The target is an RCK N-terminal domain-containing protein from Nitrobacteraceae, possibly just one domain of it: MIVTEVQDQAIAARIALIVGADRFDQLFQAVRFDELDGDILYVYARDEDSAAEMEDEFALHISIVASKILDRQINVVLVLPRQLMKSDL

The starting binder is a 114-residue nanobody, numbered here sequentially rather than by an antibody scheme: QVQLVESGGGLVQVGGSLRLSCVVSGSKYPLRYVGWYRQAPGKRREMVADIFSNGVTKYAGSVKGRFTISRDNAKKTSYLQMNNVKPEDTGVYYCRLIRFGDYWGQGTQVTVSS

Modelled complex:
Amino acid sequence: MIVTEVQDQAIAARIALIVGADRFDQLFQAVRFDELDGDILYVYARDEDSAAEMEDEFALHISIVASKILDRQINVVLVLPRQLMKSDL
Amino acid sequence: QVQLVESGGGLVQVGGSLRLSCVVSGSKYPLRYVGWYRQAPGKRREMVADIFSNGVTKYAGSVKGRFTISRDNAKKTSYLQMNNVKPEDTGVYYCRLIRFGDYWGQGTQVTVSS
């Protein structure tokens, strides 16, 4: 399923409440919760370092929040740099 | 520069076993997602196995129960153990890494003969 803009914003808002505004602005700036393919949630972060940290530190938080908002089982959160959303950037 | 080198391909008899390796160089980070794909002549490249950062694995239905993906971050290497191989497993096998970009190895040929 494609995550709608409203769902993406809802997930982001809940994550911001959990991690705090300063941390959210540092790490989750320009984040896109993009697609749920089976039980894999695709998330795009600003850059490779943000993606790595987001996946390493917050994958479980993201899965719990997104599962509730999307009403779907999420077993994997895959966080990639935003440049990979547009092939060959 | 990140480079992926597959090895371990070759000729294997039906019902036999083969272990493929994918060595990653040029990355200071541990392996997270690793995928293995294959392409037979005249066919599209297809997913065979994925391993994710949390250790979850996923397999194409055609190889489930016969193939096993693993990862050894001490060696920056992913393995694909192929057991009970079938003629339809013939093809070029590629490993895939997603980090700064979408990286693929050059592939290793696997040929299953009767």

The site on the target combines an acidic helical face, including Glu48, Asp49 and Glu55, with greasy strand residues: Ile40, Val76, Leu78 and Leu80. The binder's CDR1 meets the acidic face through Tyr29 and Arg32. In CDR2, Phe52 and Val56 cover strand residues, while Ser53, Asn54 and Lys58 make polar contacts. CDR3 sets Ile98 against the target's Leu80, and Arg99 and Phe100 against its Glu48.

All structures and effects described here come from a structural model, so they are plausible predictions that have not been measured. Each step makes a substitution in the incumbent, the best binder so far.

## Step 1: R99G

The binder carrying R99G is predicted to far outperform the starting design. Arg99 gives up a salt bridge with the target's Glu48, and glycine only brushes Leu80, Pro81 and Leu84. Meanwhile the binder's Arg32 leaves Ala52 and Asp56 to lie against Glu55, forming a salt bridge with it and a hydrogen bond to the Val79 backbone. Removing a long side chain may allow a better seating, worth more than the lost charge pair. R99G is carried forward.

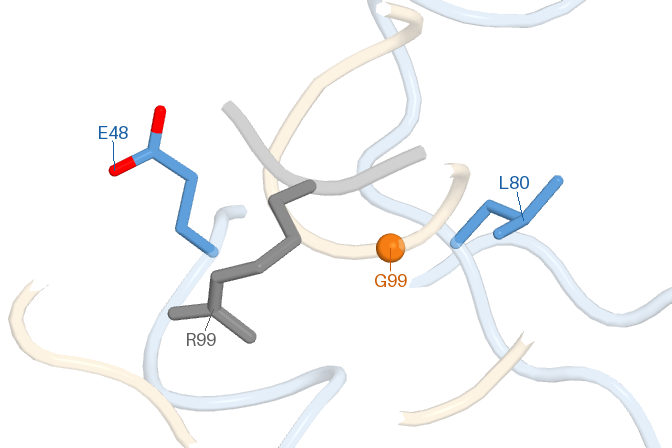
R99G near the target's Glu48 and Leu80, with the old side chain in gray, the new one in orange and target residues in blue. The close-ups each come from a single predicted structure, whose polar contacts are dashed; a bond that most other predictions lack is treated as absent in the text.

## Step 2: Y33I

Y33I likely makes a far poorer binder than the incumbent. Tyr33 in CDR1 only grazes the target's Leu78, yet with isoleucine the model cannot place the binder reliably. So light a contact does not explain the loss; tyrosine may help support the binder's own loops.

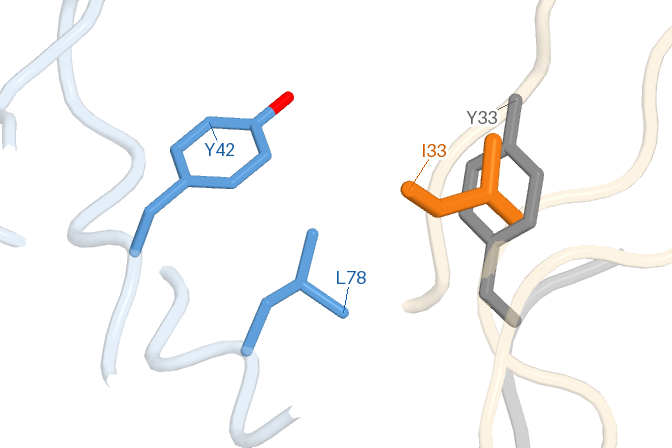
Y33I with the target's Tyr42 and Leu78.

## Step 3: Y29P

The Y29P variant is modelled to engage the target much less strongly than the incumbent. The binder's Tyr29 rests against Glu48 and Ala52 and hydrogen-bonds to Asp49. Proline keeps no lasting contact, and the pose shifts. It lacks both the broad ring and the hydroxyl that seem to hold CDR1 on the helix.

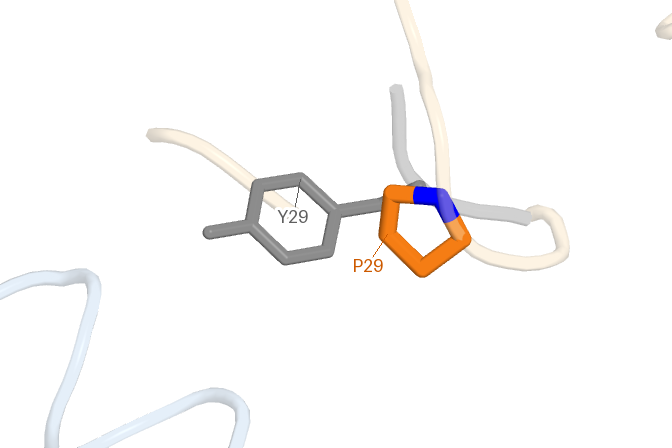
Y29P, with the old binder laid onto the new pose and no target residue near enough to draw.

## Step 4: N54L

With N54L, binding is expected to fall sharply relative to the incumbent. Asn54 in CDR2 hydrogen-bonds to the backbone of the target's Asn75, whereas leucine leans on Ala59. Its side chain cannot hydrogen-bond, and the greasy contact appears to be a poor exchange.

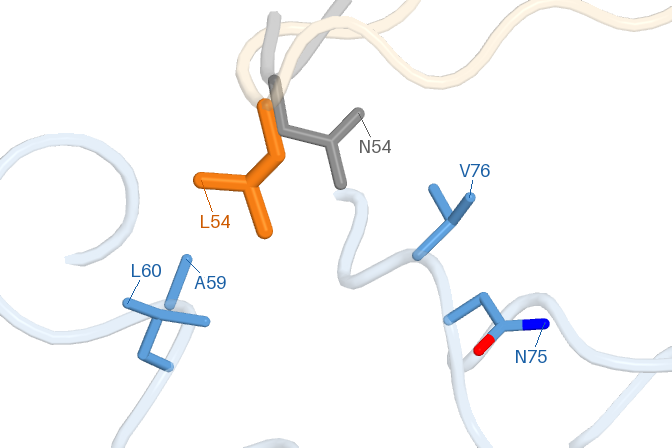
N54L with the target's Ala59, Leu60, Asn75 and Val76.

## Step 5: G99L

Carrying G99L, the binder is predicted to fall far short of the incumbent. Glycine skims the target's Leu80, Pro81 and Leu84, and leucine merely skims Glu48, Pro81 and Leu84. The binder's Phe100 gains a backbone hydrogen bond to Gln83, but that is not enough. Since glycine beats both arginine and leucine, this spot probably rewards smallness or backbone freedom.

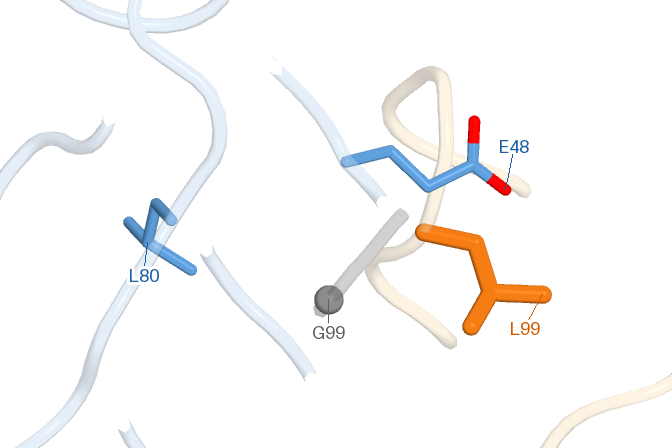
G99L beside the target's Glu48 and Leu80.

## Step 6: D102H

D102H is likely a much weaker binder than the incumbent. Asp102 in CDR3 has only a glancing contact with the target's Leu84, and histidine leaves the docking uncertain. The contacts offer no clear reason, though aspartate might help shape the loop.

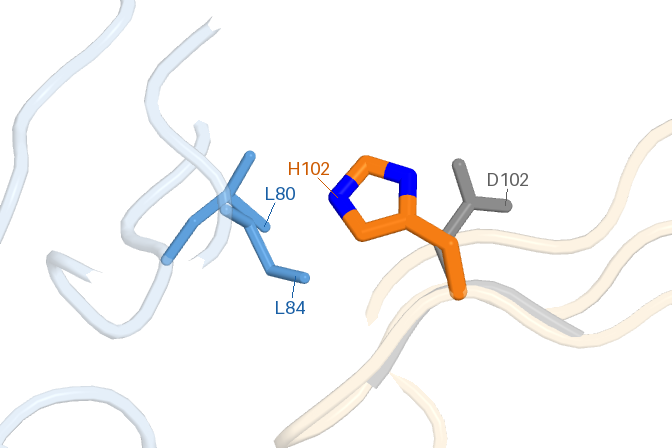
D102H, laid onto the earlier design's pose, with the target's Leu80 and Leu84.

## Step 7: S53Y

In the model, the S53Y variant holds the target far less tightly than the incumbent. Ser53 in CDR2 hydrogen-bonds to the target's Glu55, and with tyrosine no dependable arrangement emerges. Both residues carry a hydroxyl, but tyrosine's sits beyond a large ring, probably too far out to make the same bond.

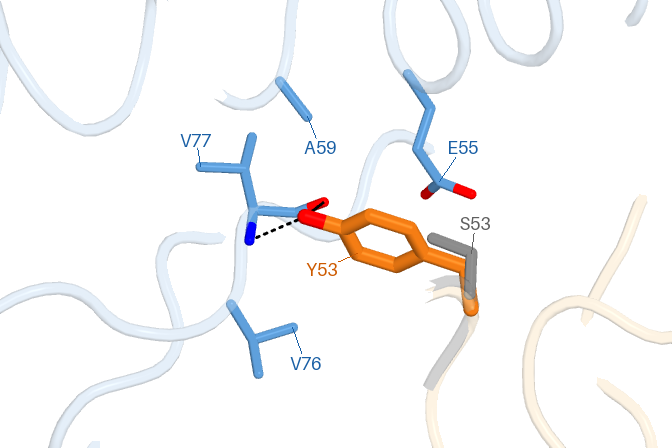
S53Y among the target's Glu55, Ala59, Val76 and Val77.

## Step 8: R32Y

R32Y is expected to lower binding steeply from the incumbent's level. The binder's Arg32 lies along Glu55, pairs with its charge and hydrogen-bonds to the Val79 backbone. The tyrosine variant has no trustworthy pose. A neutral, rigid ring seems a poor stand-in for a flexible positive group on this acidic surface.

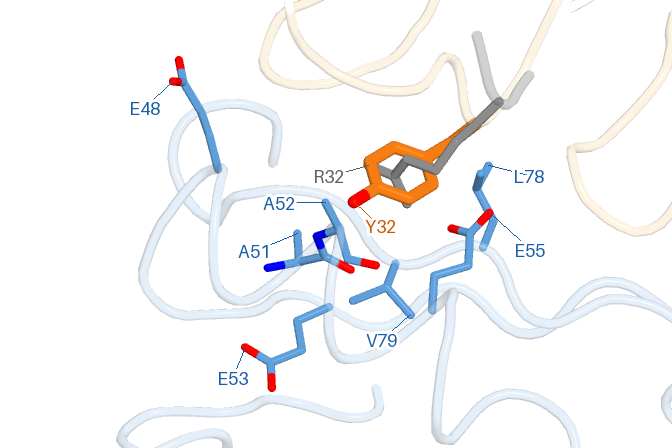
R32Y, laid onto the earlier design's pose, with target residues including Glu48, Ala52, Glu55 and Val79.

## Step 9: Y33H

The binder with Y33H is predicted to trail the incumbent by a wide margin. Histidine sits more fully against the target's Leu78 than tyrosine does, and the binder's Arg32 picks up Ala52. However, Arg32 loses its bond to the Val79 backbone, and Ile98 comes away from Leu80. Together with Y33I, this suggests that Tyr33 matters by positioning other binder residues.

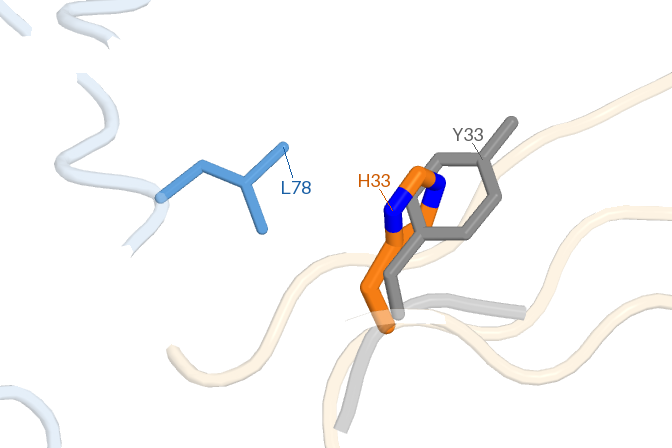
Y33H next to the target's Leu78.

## Step 10: G101L

G101L probably gives a far worse binder than the incumbent. Gly101 in CDR3 just brushes the target's Leu84. Leucine might seem a natural partner for that greasy residue, but the model finds no convincing placement for the variant. The contacts leave this result unexplained.

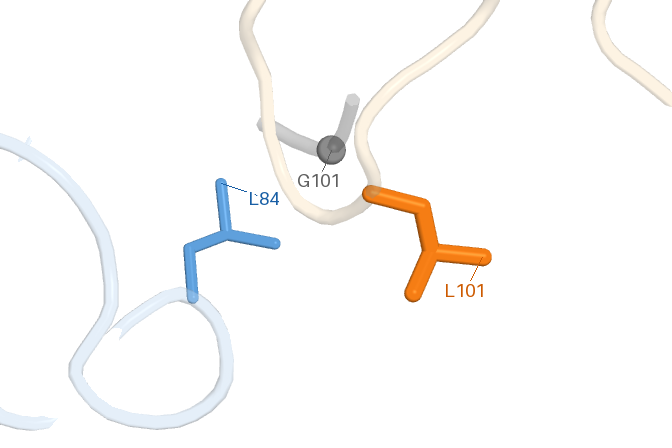
G101L, laid onto the earlier design's pose, with the target's Leu84.

## Step 11: F52I

The F52I variant is computed to engage the target much more weakly than the incumbent. The binder's Phe52 covers Ile40 and Val76 on the target's strands, and with isoleucine the binding geometry becomes uncertain. Being hydrophobic is apparently not enough, and the patch may need the reach and flat face of a ring.

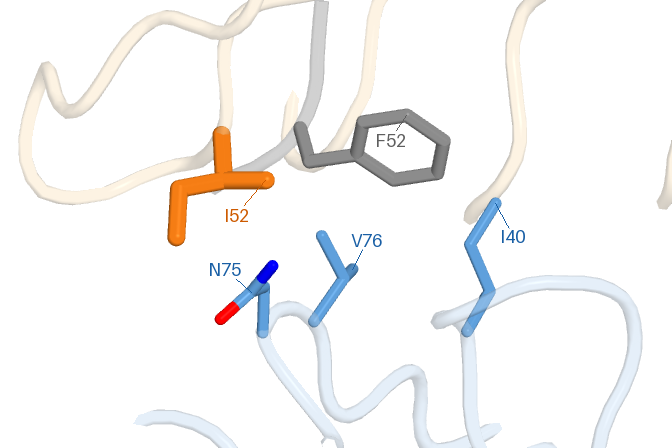
F52I with the target's Ile40, Asn75 and Val76.

## Step 12: I98L

With I98L, binding is expected to rise above the incumbent's. Both side chains sit against the target's Leu80, so the contacts alone do not account for the gain. Leucine is the same size as isoleucine but branches farther from the backbone, which may fit this surface better. I98L joins R99G in the incumbent.

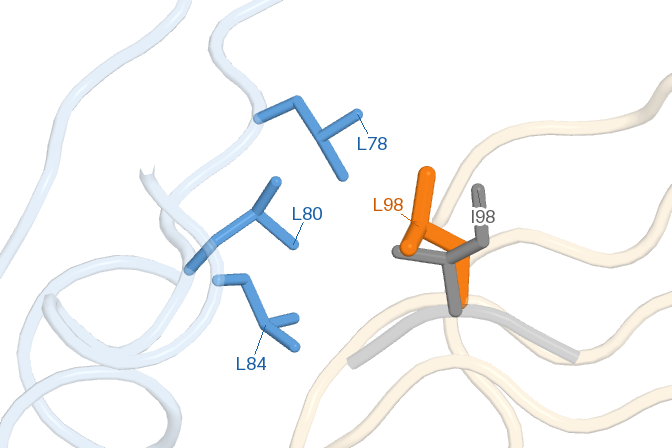
I98L against the target's Leu78, Leu80 and Leu84.

## Step 13: L98V

Carrying L98V, the binder is predicted to do far worse than the incumbent. Leu98 nestles against the target's Leu80, while the valine variant cannot be docked with confidence. Valine branches early, like isoleucine, and is a carbon smaller. The order of the three suggests that both reach and shape count.

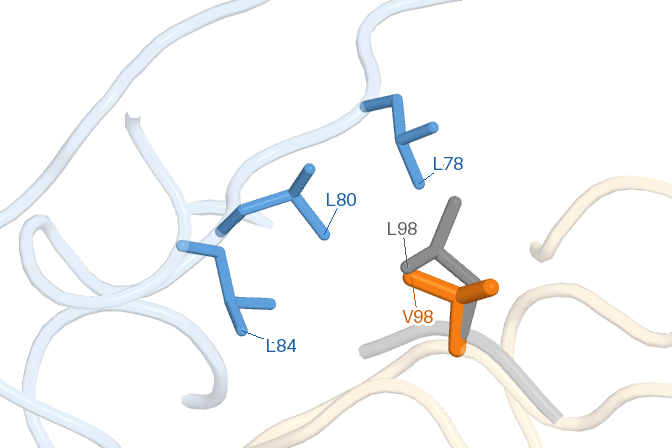
L98V, laid onto the earlier design's pose, with the target's Leu78, Leu80 and Leu84.

## Step 14: R32P

R32P is likely a far poorer binder than the incumbent, and its placement is unreliable. Proline can reproduce neither arginine's salt bridge to the target's Glu55 nor its hydrogen bond to Val79, and it may also distort CDR1. Two very different replacements now point to the value of arginine's charge and length.

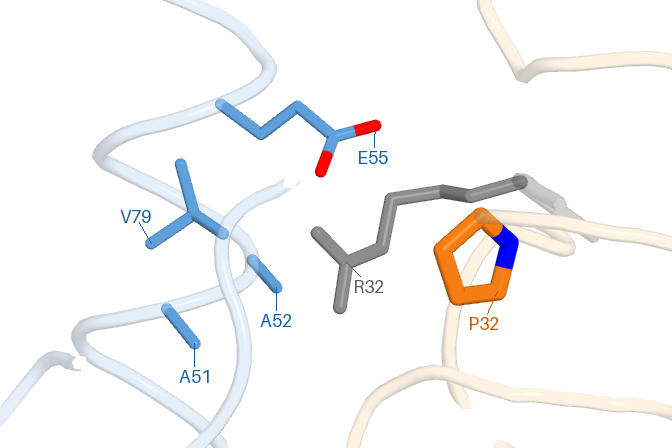
R32P, laid onto the earlier design's pose, with the target's Ala51, Ala52, Glu55 and Val79.

## Step 15: F52Y

The F52Y variant is modelled to engage the target about as strongly as the incumbent. Tyrosine covers the target's Ile40 and Val76 just as phenylalanine does, and its hydroxyl adds no evident contact. Set beside F52I, this supports the idea that the aromatic ring is what matters. The incumbent keeps Phe52.

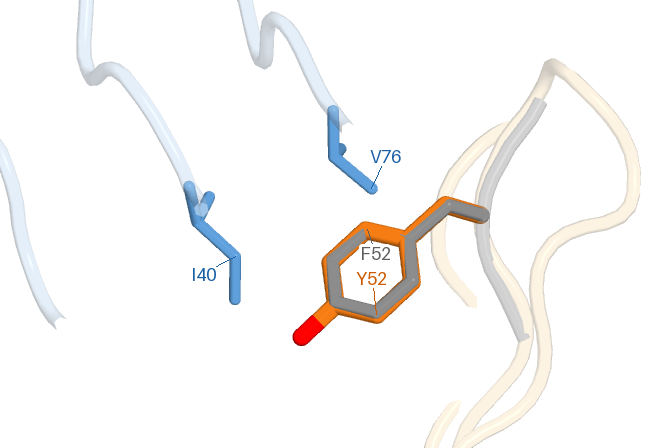
F52Y over the target's Ile40 and Val76.

## Step 16: D102W

With D102W, binding is expected to drop far below the incumbent's. Aspartate's faint touch on the target's Leu84 gives way to a complex the model cannot settle. Histidine and tryptophan both add bulk and remove a negative charge, and either change could upset CDR3, but the contacts cannot say which.

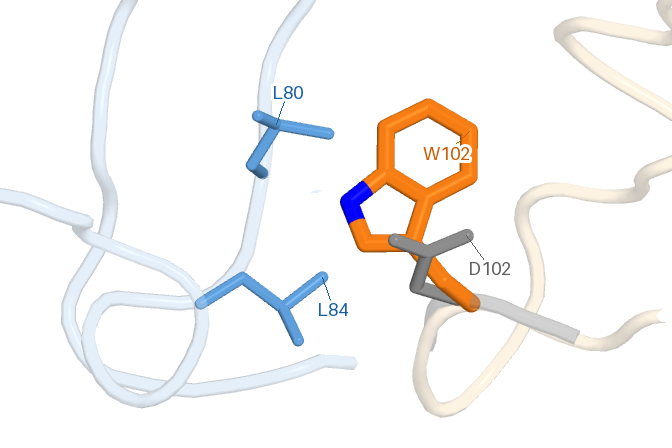
D102W near the target's Leu80 and Leu84.

## Step 17: K58L

The binder carrying K58L is predicted to lag far behind the incumbent. Lys58 in CDR2 does two jobs, lying against the target's Ile40 and forming a salt bridge with Asp39. With leucine, no credible binding mode is found. It could in principle supply the greasy contact, so the missing charge is the likelier problem.

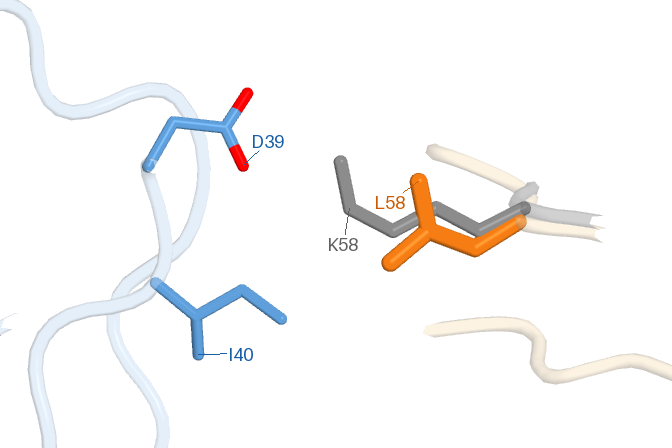
K58L with the target's Asp39 and Ile40.

## Step 18: N54Y

N54Y likely makes a poorer binder than the incumbent. Tyrosine abandons the bond to the target's Asn75, instead resting on Asp56 and hydrogen-bonding to its backbone. The binder's Arg32 gains a salt bridge with Glu48 and contact with Ala52, and Tyr33 settles onto Leu78, while Tyr29 loses Ala52. As with leucine, the new contacts seem not to repay the loss of the Asn75 bond.

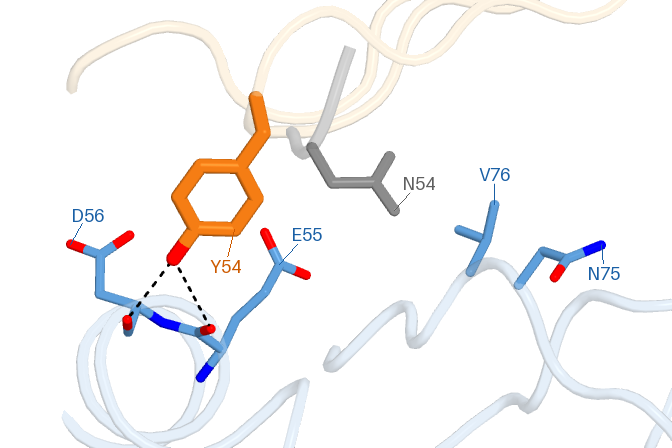
N54Y with the target's Glu55, Asp56, Asn75 and Val76.

## Step 19: G101Y

The G101Y variant is predicted to engage the target more strongly than the incumbent. Glycine grazes the target's Leu84, and tyrosine only grazes Gln83 and Leu84. The larger changes lie elsewhere: the binder's Phe100 gains backbone hydrogen bonds to Glu48 and Gln83, and Ser53 draws against Glu55. Tyrosine may act indirectly by settling CDR3. Bulk alone cannot be the reason, given how leucine fares here. G101Y is kept.

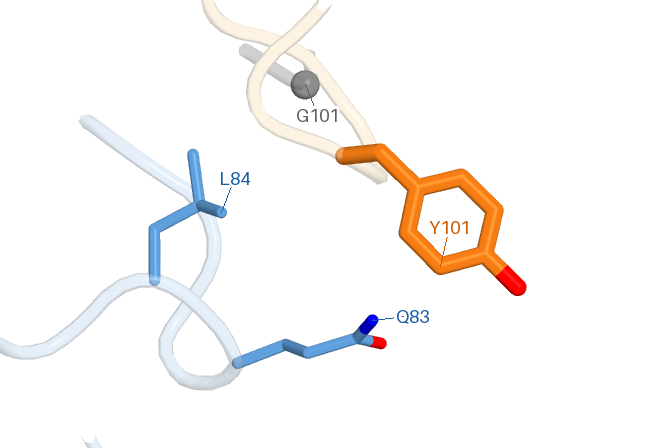
G101Y beside the target's Gln83 and Leu84.

## What this target wants

The best design combines R99G, I98L and G101Y. It is predicted to bind far better than the starting nanobody, with a confidently modelled interface: QVQLVESGGGLVQVGGSLRLSCVVSGSKYPLRYVGWYRQAPGKRREMVADIFSNGVTKYAGSVKGRFTISRDNAKKTSYLQMNNVKPEDTGVYYCRLLGFYDYWGQGTQVTVSS

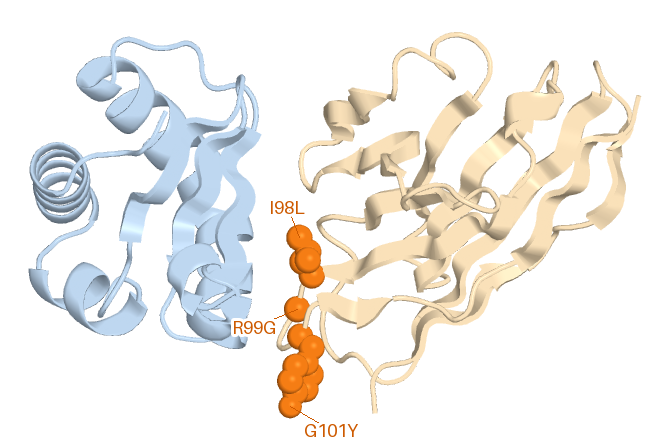
The whole final complex, with the target in pale blue, the binder in pale orange and the side chains that differ from the start as orange spheres.

On the acidic helix, the predictions favor positive charges and hydrogen-bond donors. The binder's Arg32 links the target's Glu55 to the Val79 backbone, Tyr29 lies across Glu48, Asp49 and Ala52, and little Ser53 bonds to Glu55. Lys28, which no step tests, also pairs with Asp49 in the final model.

Over the strands, they favor hydrophobic side chains of the proper shape: an aromatic ring at binder position 52 for the target's Ile40, Val76 and Leu78, and leucine at 98 for Leu80 and Leu84. The neighboring loop residues call for polar partners, with the binder's Asn54 on the Asn75 backbone and Lys58 on Asp39. In CDR3, glycine at 99 and tyrosine at 101 do best, flanking a Phe100 whose backbone bonds to the target's Glu48 and Gln83.

The predictions argue against proline at binder positions 29 and 32, bulk at 53 and 99, leucine at 101, smaller aliphatic residues at 52 and 98, and trading the polar contacts at 32, 54 and 58 for greasy ones. They also favor leaving Tyr33 and Asp102 alone: both touch the target only lightly, yet every replacement tried is predicted to cost a great deal.